# Nanobody design against a bacterial DUF6265 domain-containing protein

Target sequence: MSKFPTIGLSGVSPAELSWLSGNWLGQNGQDPVEEHWSPLRGNTLMGMFRWVKDGKVRFYELLAVEQDGESVFLRIKHFHPGLVGWEEKDRAHEFVLVQLKGQEAVFLELDKPNARWTVYRLEGRDRLVSYFTRENEPVTDTGMFEYTRQ

Starting nanobody (numbered sequentially, like the target): EVQLVESGGGLVQPGGSLRLSCAASGFDISDYDLAWFRQAPGKEREGVSGIILIIDYTYYADSVKGRFTISSDNAKNTVYLQMNSLRPEDTAVYYCARSKDFPSWKLKEGLFPYWGKGTLVTVSS

Predicted complex (target, then binder):
């Protein structure tokens, strides 16, 4: 049995992830990290991520939780400082929602060998955890982001 | 100092497989973009595959998609290239290269200032 499902959920919507909305501040080691997620609008949640190392931006992400057909997707593009994109202009790093239980959402990476799950979990009202994991891979401190609602 | 040491090259039959290794020292691979390039006799050096380790993002030249897989072992500070379904036209010296201070994600030689000495792969009957 797989650690998490491998088939995209149908019959769900971005509204069911509205608990993600907010301003979230955390650290990765000594590096500040933050995520900011919009309220639901246009059947989407929009997010950004920023990682700061030694007082300088390492990179940005623009994220979207959106419905496409019967499934919900997490789509991400990465940028250098100056908003110089990493991905091609017509592509994004894509994950499909495969599990939603209360305040825990699990997305599966698309179109990759050795695909990962990315997990978002809200604990209580004010603690957000996100991490990546693979089938036979433990979650480690280096793979987990912990945020506090601001 | 930055060092990149390739290994795993050799002679292999068409349709066969090889796994190349790139052992890195003098830096932590998890902070950089690493890539494989190759140069066949009489040809210009060309990009094969790259990995941006900070986000575990991989990319490939069209000629090798579906046949080659780039991966890493961060604990060993090593990047690998698994080459399957090898063809005579894959014969080349394969080089490991590292980006400067930030990901390039493009397989352009000029975006990678640090290089290993290469390992020879020969695909022949």
């Amino acid at each position: 049995m797989s650690k998490f499902p491998t088939i995209g959920l149908s019959g769900v919507s971005p509204a069911e992830l509205s608990w993600l909305s907010g301003n979230w501040l955390g650290q990765n080691g000594q590096d500040p990290v933050e995520e900011h997620w919009s309220p639901l609008r246009g059947n989407t949640l929009m997010g950004m991520f920023r990682w700061v190392k030694d007082g300088k931006v390492r990179f940005y992400e623009l994220l979207a939780v959106e419905q496409d057909g019967e499934s919900v997707f997490l789509r991400i593009k990465h940028f250098h400082p100056g908003l110089v994109g990493w991905e091609e202009k017509d592509r994004a790093h894509e994950f499909v929602l495969v599990q939603l239980k209360g305040q825990e959402a699990v997305f599966l990476e698309l179109d990759k060998p050795n695909a990962r799950w990315t997990v978002y979990r809200l604990e209580g009202r004010d603690r957000l955890v996100s991490y990546f994991t693979r089938e036979n891979e433990p979650v480690t401190d280096t793979g987990m982001f912990e945020y506090t609602r601001q | 100092e930055v060092q990149l040491v390739e290994s795993g090259g050799g002679l292999v039959q068409p349709g066969g497989s090889l796994r190349l290794s790139c052992a890195a020292s003098g830096f932590d691979i998890s902070d950089y973009d690493l890539a494989w390039f190759r140069q066949a006799p009489g040809k210009e050096r060309e990009g094969v595959s790259g990995i941006i380790l900070i986000i575990d993002y991989t990319y490939y030249a069209d000629s090798v998609k579906g046949r080659f897989t780039i991966s890493s072992d961060n604990a060993k500070n090593t990047v690998y290239l698994q080459m399957n379904s090898l063809r005579p036209e894959d014969t080349a010296v394969y080089y490991c290269a590292r980006s400067k201070d930030f990901p390039s994600w493009k397989l352009k030689e000029g975006l990678f200032p640090y290089w290993g000495k290469g390992t020879l792969v020969t695909v022949s009957s």

All structures and binding effects here were predicted by computation, and none was measured in an experiment.

## CDR2 and CDR3 around target W86

Round 1 combined I52L and I55P in CDR2 with F102L in CDR3. I52 had rested on target W86, and F102 had grazed target H80. I55 had packed against target F59, H78 and W86, with a backbone hydrogen bond to R116. The variant ranked lower than the starting baseline and could not be placed reliably. Proline may have distorted the loop, but no edit was isolated.

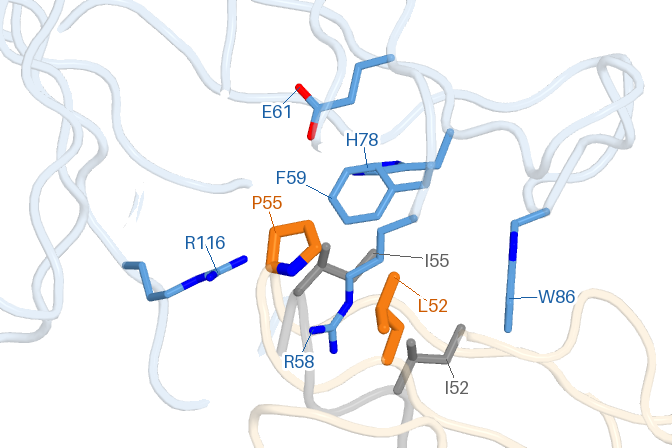
I55P and I52L near target F59, H78 and W86, with old side chains gray, new ones orange and target residues blue. Dashes in these pictures mark polar contacts in a single prediction; some don't hold up in repeat predictions, and the text doesn't count them.

Round 2 made W105Y in CDR3, where tryptophan had lain against target W86 and E88. Predicted affinity was essentially unchanged, and the baseline stayed. Tyrosine packed on target W86, E87 and H93 and hydrogen-bonded to the last two, apparently an even trade.

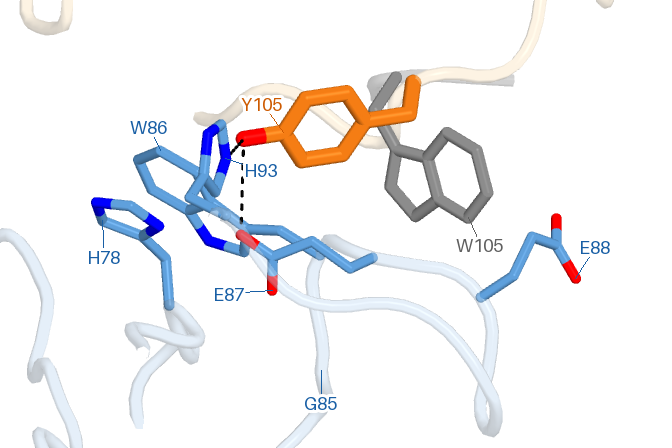
W105Y beside target W86, E87, E88 and H93.

## Binder position 57 and target K112

In round 3, Y57D replaced a CDR2 tyrosine that had packed on target K112. The modelled interface improved, making this the baseline. Aspartate formed salt bridges with target K112 and R116 and a hydrogen bond with H93. The pose shifted, and binder K106 paired with target E88. These attractions probably outweighed the nearby negative charge of target E109.

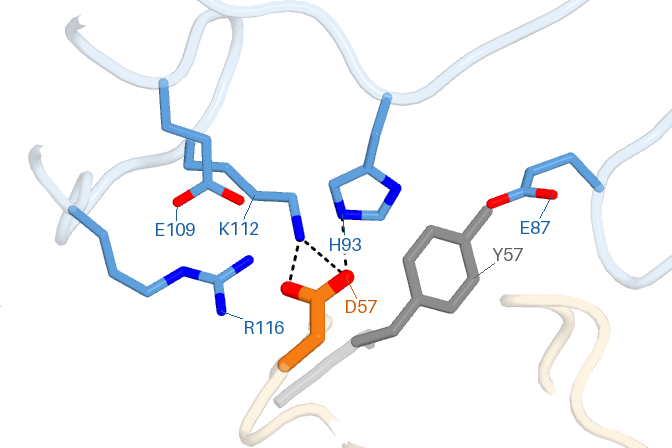
Y57D among target H93, E109, K112 and R116.

Round 4 tried D57E, lengthening the side chain that bridged target K112 and R116. It was a poorer predicted binder, with no dependable pose, and was dropped. Since the charge was unchanged, the extra carbon may have misplaced the carboxylate or brought it nearer target E109.

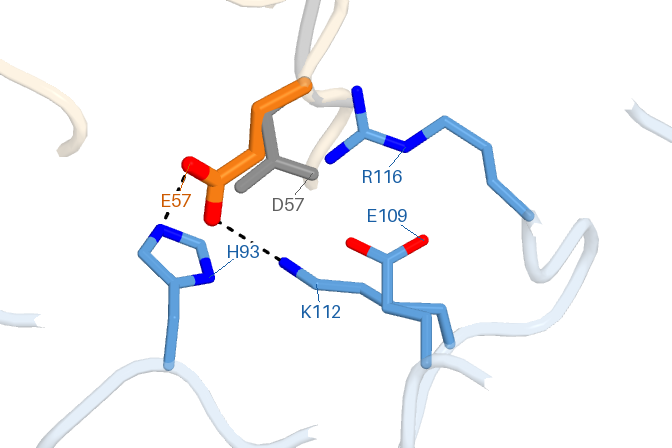
D57E with target H93, E109, K112 and R116.

## The loops facing target H80 and R58

Round 5 introduced P103G in CDR3, where proline had packed on target W86. The edit was predicted to improve binding and was carried forward. Glycine only brushed W86, but neighbouring binder F102 gained packing on target F59 and a backbone hydrogen bond to H80. A freer backbone probably let the phenylalanine settle against the target.

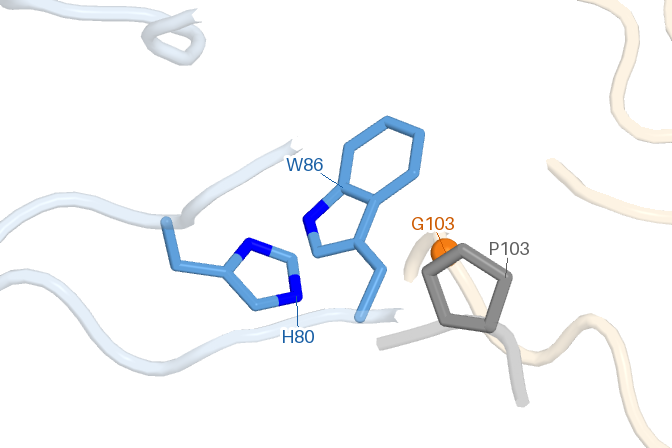
P103G next to target H80 and W86.

Round 6 tested D31P in CDR1, at an aspartate paired with target R58. Predicted affinity fell, so D31 stayed. Proline made no lasting contact, and the lost salt bridge was the likeliest cause.

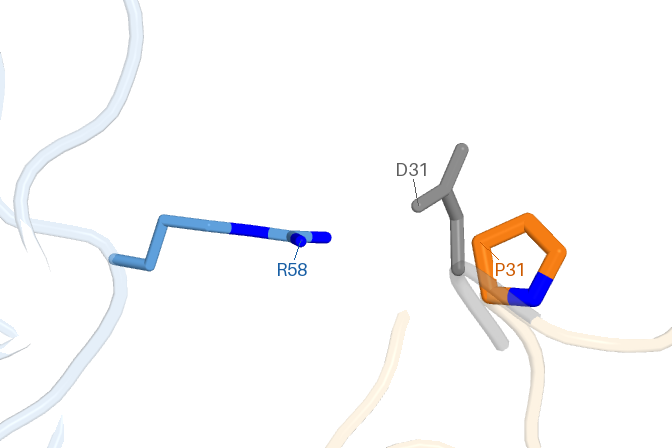
D31P opposite target R58.

Round 7 brought together I54L, D57T and K106Y. I54 had packed on target W51, R58 and F59, while D57 had formed salt bridges with target K112 and R116, and K106 with target E88. The combination ranked lower and was set aside. Leucine kept the same partners. Threonine hydrogen-bonded to K112 and tyrosine to E88, but these neutral contacts may not have repaid the lost charge pairs.

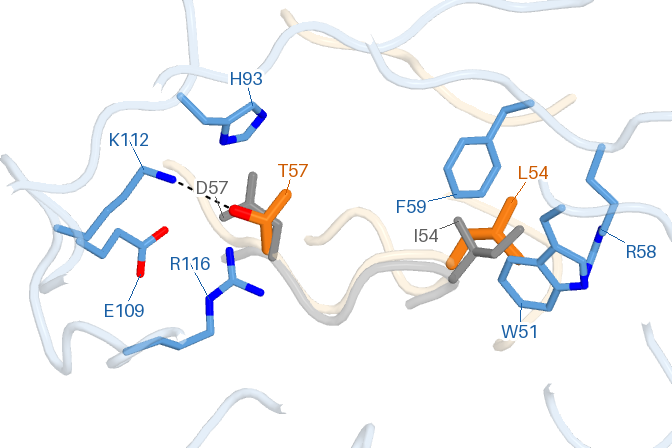
D57T and I54L with target W51, R58, F59, K112 and R116.

In round 8, S30T altered a CDR1 serine with no persistent target contact. The design ranked about level with the baseline, which was retained. Threonine did not engage the target either.

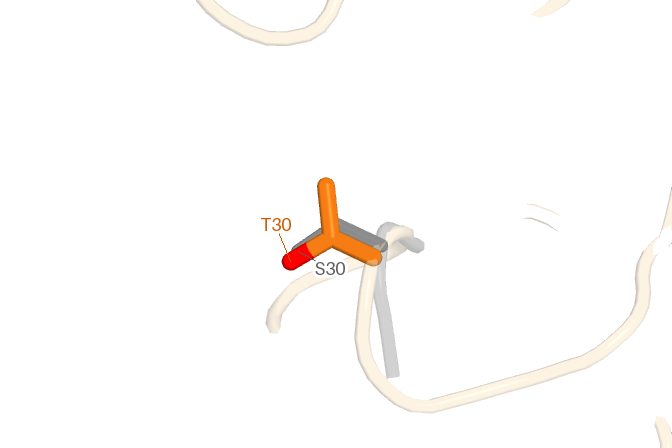
S30T, with no target residue close enough to be drawn.

## The charged patches around target R134 and K112

Round 9 joined S30T with D56A and W105Q. S30 had made no lasting contact. D56 had held target R134 through a salt bridge and a backbone hydrogen bond, while lying near negatively charged E137. W105 had packed on target W86 and E87 and hydrogen-bonded to the W86 backbone. The result was a better predicted binder and became the baseline.

Alanine kept the backbone bond, T30 and Q105 lightly touched target R58 and E87 respectively, and binder I52 regained packing on W86. Relief of repulsion from E137 may have helped. S30T alone had made little difference, pointing toward the other two edits without separating them.

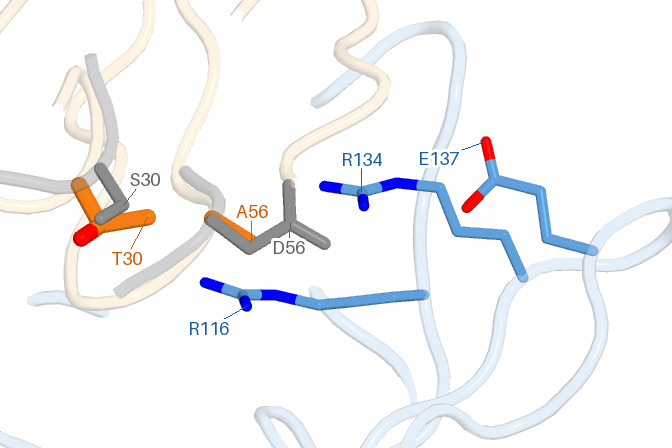
D56A and S30T, with target R116, R134 and E137.

Round 10 reversed a charge with D57K. The aspartate had packed on target H93 and paired with K112. The modelled interface deteriorated sharply, leaving no credible pose, and the edit was discarded. Lysine was probably repelled by target K112 and R116.

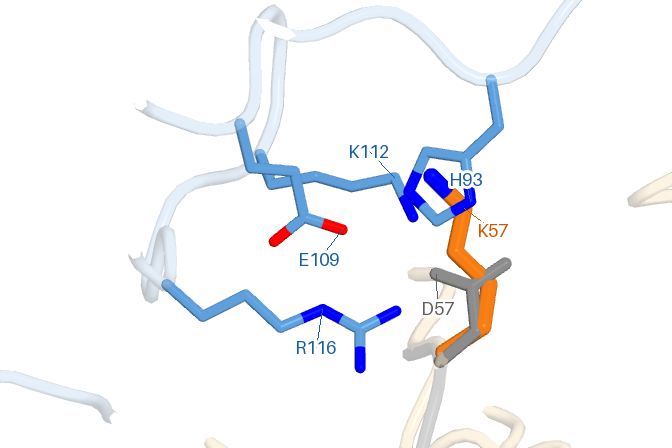
D57K laid onto the earlier design's pose, near target E109, K112 and R116.

## The aromatic patch around target F59

Round 11 applied I52V, I54T and I55T to the three isoleucines covering target W51, R58, F59, H78 and W86. Predicted affinity fell steeply, with no reliable placement, and the baseline stood. Threonine keeps isoleucine's branching but is smaller and polar, so two of them probably suited this largely aromatic surface poorly.

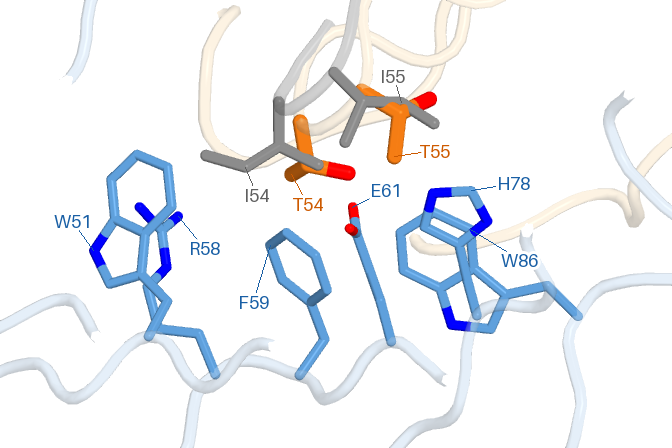
I55T and I54T laid onto the earlier design's pose, against target W51, F59, H78 and W86.

Round 12 comprised A56D, F102L and G103S. A56 had bonded to target R134 through its backbone, and G103 had grazed target W86. F102 had packed on target F59, H80 and W86, with a backbone bond to H80. The variant ranked far lower and was not kept. Aspartate recovered the R134 salt bridge, along with its proximity to E137. Leucine retained only W86, and serine had no steady partner. Losing the phenylalanine's broad contact was a plausible cause, though not an isolated one.

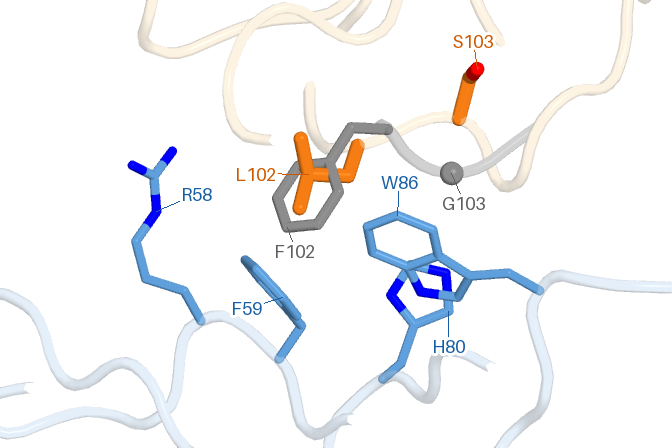
F102L and G103S beside target F59, H80 and W86.

Round 13 made T30I, I54H and A56L. T30 had skimmed target R58, I54 had packed on target W51, R58 and F59, and A56 had made its backbone bond to target R134. The set was predicted to impair binding severely and was dropped. I30 reached target T142, and L56 kept the backbone bond. Histidine retained only W51, adding a hydrogen bond to target N28. Unedited binder I55 lost target F59, H78 and W86, suggesting that CDR2 had slipped off the aromatic patch.

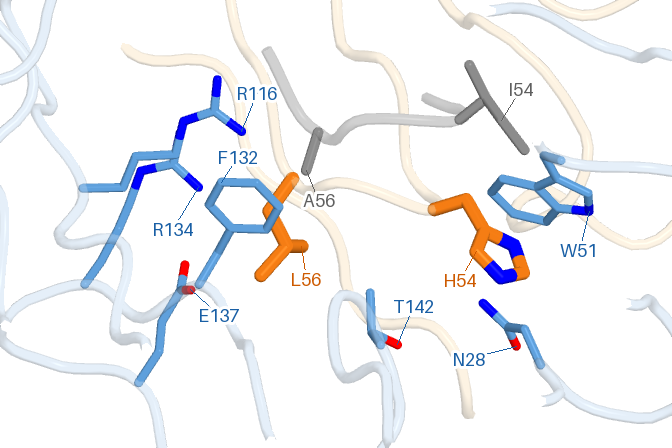
I54H and A56L with target N28, W51, F132 and R134.

## CDR2 along target K112, R116 and R134

Round 14 combined I52F, D57N and T58H. I52 had rested on target W86, D57 had contacted target H93 and K112, and T58 had made a backbone bond to K112. This was a poorer predicted binder, so the baseline held. Phenylalanine still packed on W86, asparagine hydrogen-bonded to K112, and histidine added contacts with target R134. However, the K112 salt bridge disappeared and binder F102 lost its hold on target H80, either of which could have outweighed the additions.

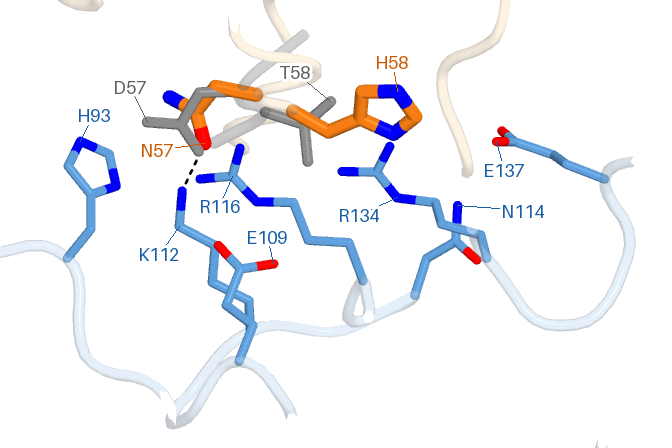
D57N and T58H near target H93, K112 and R134.

Round 15 tried I52V, D57Y and S104E. I52 had packed on target W86, D57 had paired with target K112 while lying near E109, and S104 had no steady contact. Predicted affinity rose, and all three edits entered the baseline.

The restored tyrosine packed on target H93, K112 and R116 and hydrogen-bonded to K112. Valine only skimmed target W86, which binder I54 now reached, and E104 found no lasting partner. Binder F102 gained target R58, and Q105 hydrogen-bonded to target E87. Aspartate had beaten tyrosine in round 3, so either the preference depended on the surrounding residues or the accompanying edits supplied the gain.

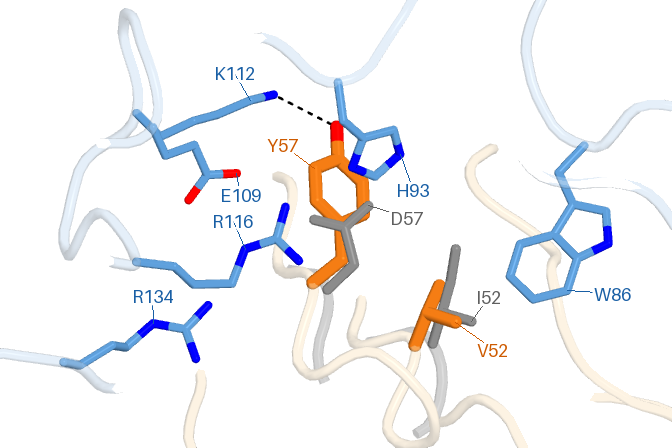
D57Y and I52V with target W86, H93, K112 and R116.

Round 16 introduced L53I, A56D and, in the binder's CDR3, E109P. Of the old residues, only A56 had a steady contact, its backbone bond to target R134. The modelled interface deteriorated, and the edits were left out. Aspartate formed a salt bridge with R134 and packed on target F132, while the other two made no lasting contact. The pose shifted, separating binder D31 from target R58 and binder I54 from target F59 and W86. Those losses probably cost more than the new bridge returned.

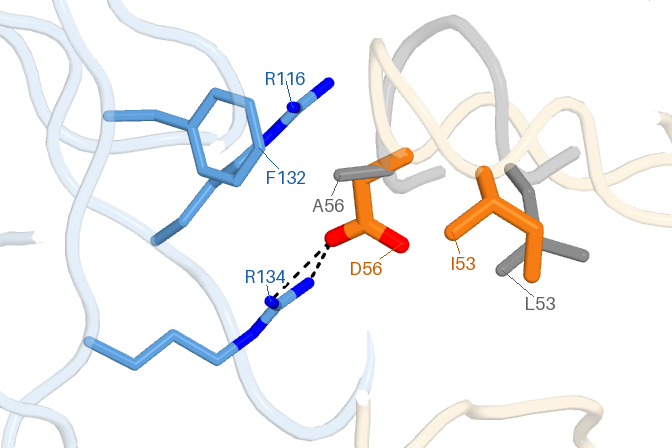
A56D and L53I with target R116, F132 and R134.

Round 17 made D31T, Y57P and G103R. D31 had paired with target R58, Y57 had lain against target H93, K112 and R116, and G103 had brushed target W86. The design ranked far lower, lacked a trustworthy pose and was not adopted. Losing a salt bridge, an aromatic contact and a flexible glycine could each have contributed.

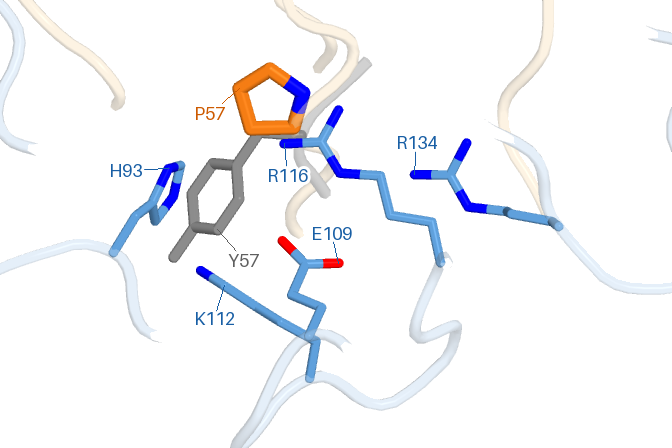
Y57P near target H93, K112 and R116.

## The whole interface

The round 15 design was the best overall, a far better predicted binder than the start, with a confidently modelled interface. It carried S30T, I52V, D56A, P103G, S104E and W105Q, with position 57 back to tyrosine.

Final nanobody: EVQLVESGGGLVQPGGSLRLSCAASGFDITDYDLAWFRQAPGKEREGVSGIVLIIAYTYYADSVKGRFTISSDNAKNTVYLQMNSLRPEDTAVYYCARSKDFGEQKLKEGLFPYWGKGTLVTVSS

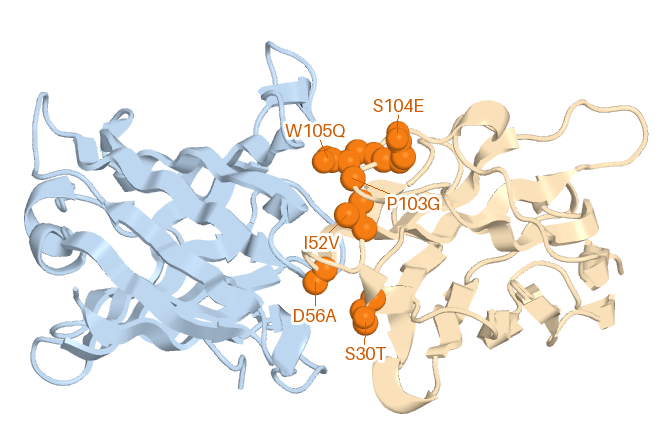
The final complex, with the target pale blue, the binder pale orange and side chains that differ from the start as orange spheres.

## What this target wants

The predictions favored a hydrophobic core, with binder I54, I55 and F102 covering target W51, F59, H78, H80 and W86. Glycine at 103 seemed to help F102 settle. Backbone hydrogen bonds tied binder 55, 56 and 102 to target R116, R134 and H80 respectively.

Around that core, they favored binder D31 opposite target R58, K106 opposite target E88, and aspartate or tyrosine at 57, depending on context. The best design also had a small alanine at 56 and a polar glutamine at 105 bonding to target E87 and H93, though neither was tested alone. Its framework residues Y60 and T69 rested on target P113 and N114.

The predictions argued against lysine or glutamate at 57 and proline at 31. On the weaker evidence of combined edits, they also disfavored polar residues at 54 and 55, leucine at 102, proline at 55 or 57, and restoring aspartate at 56.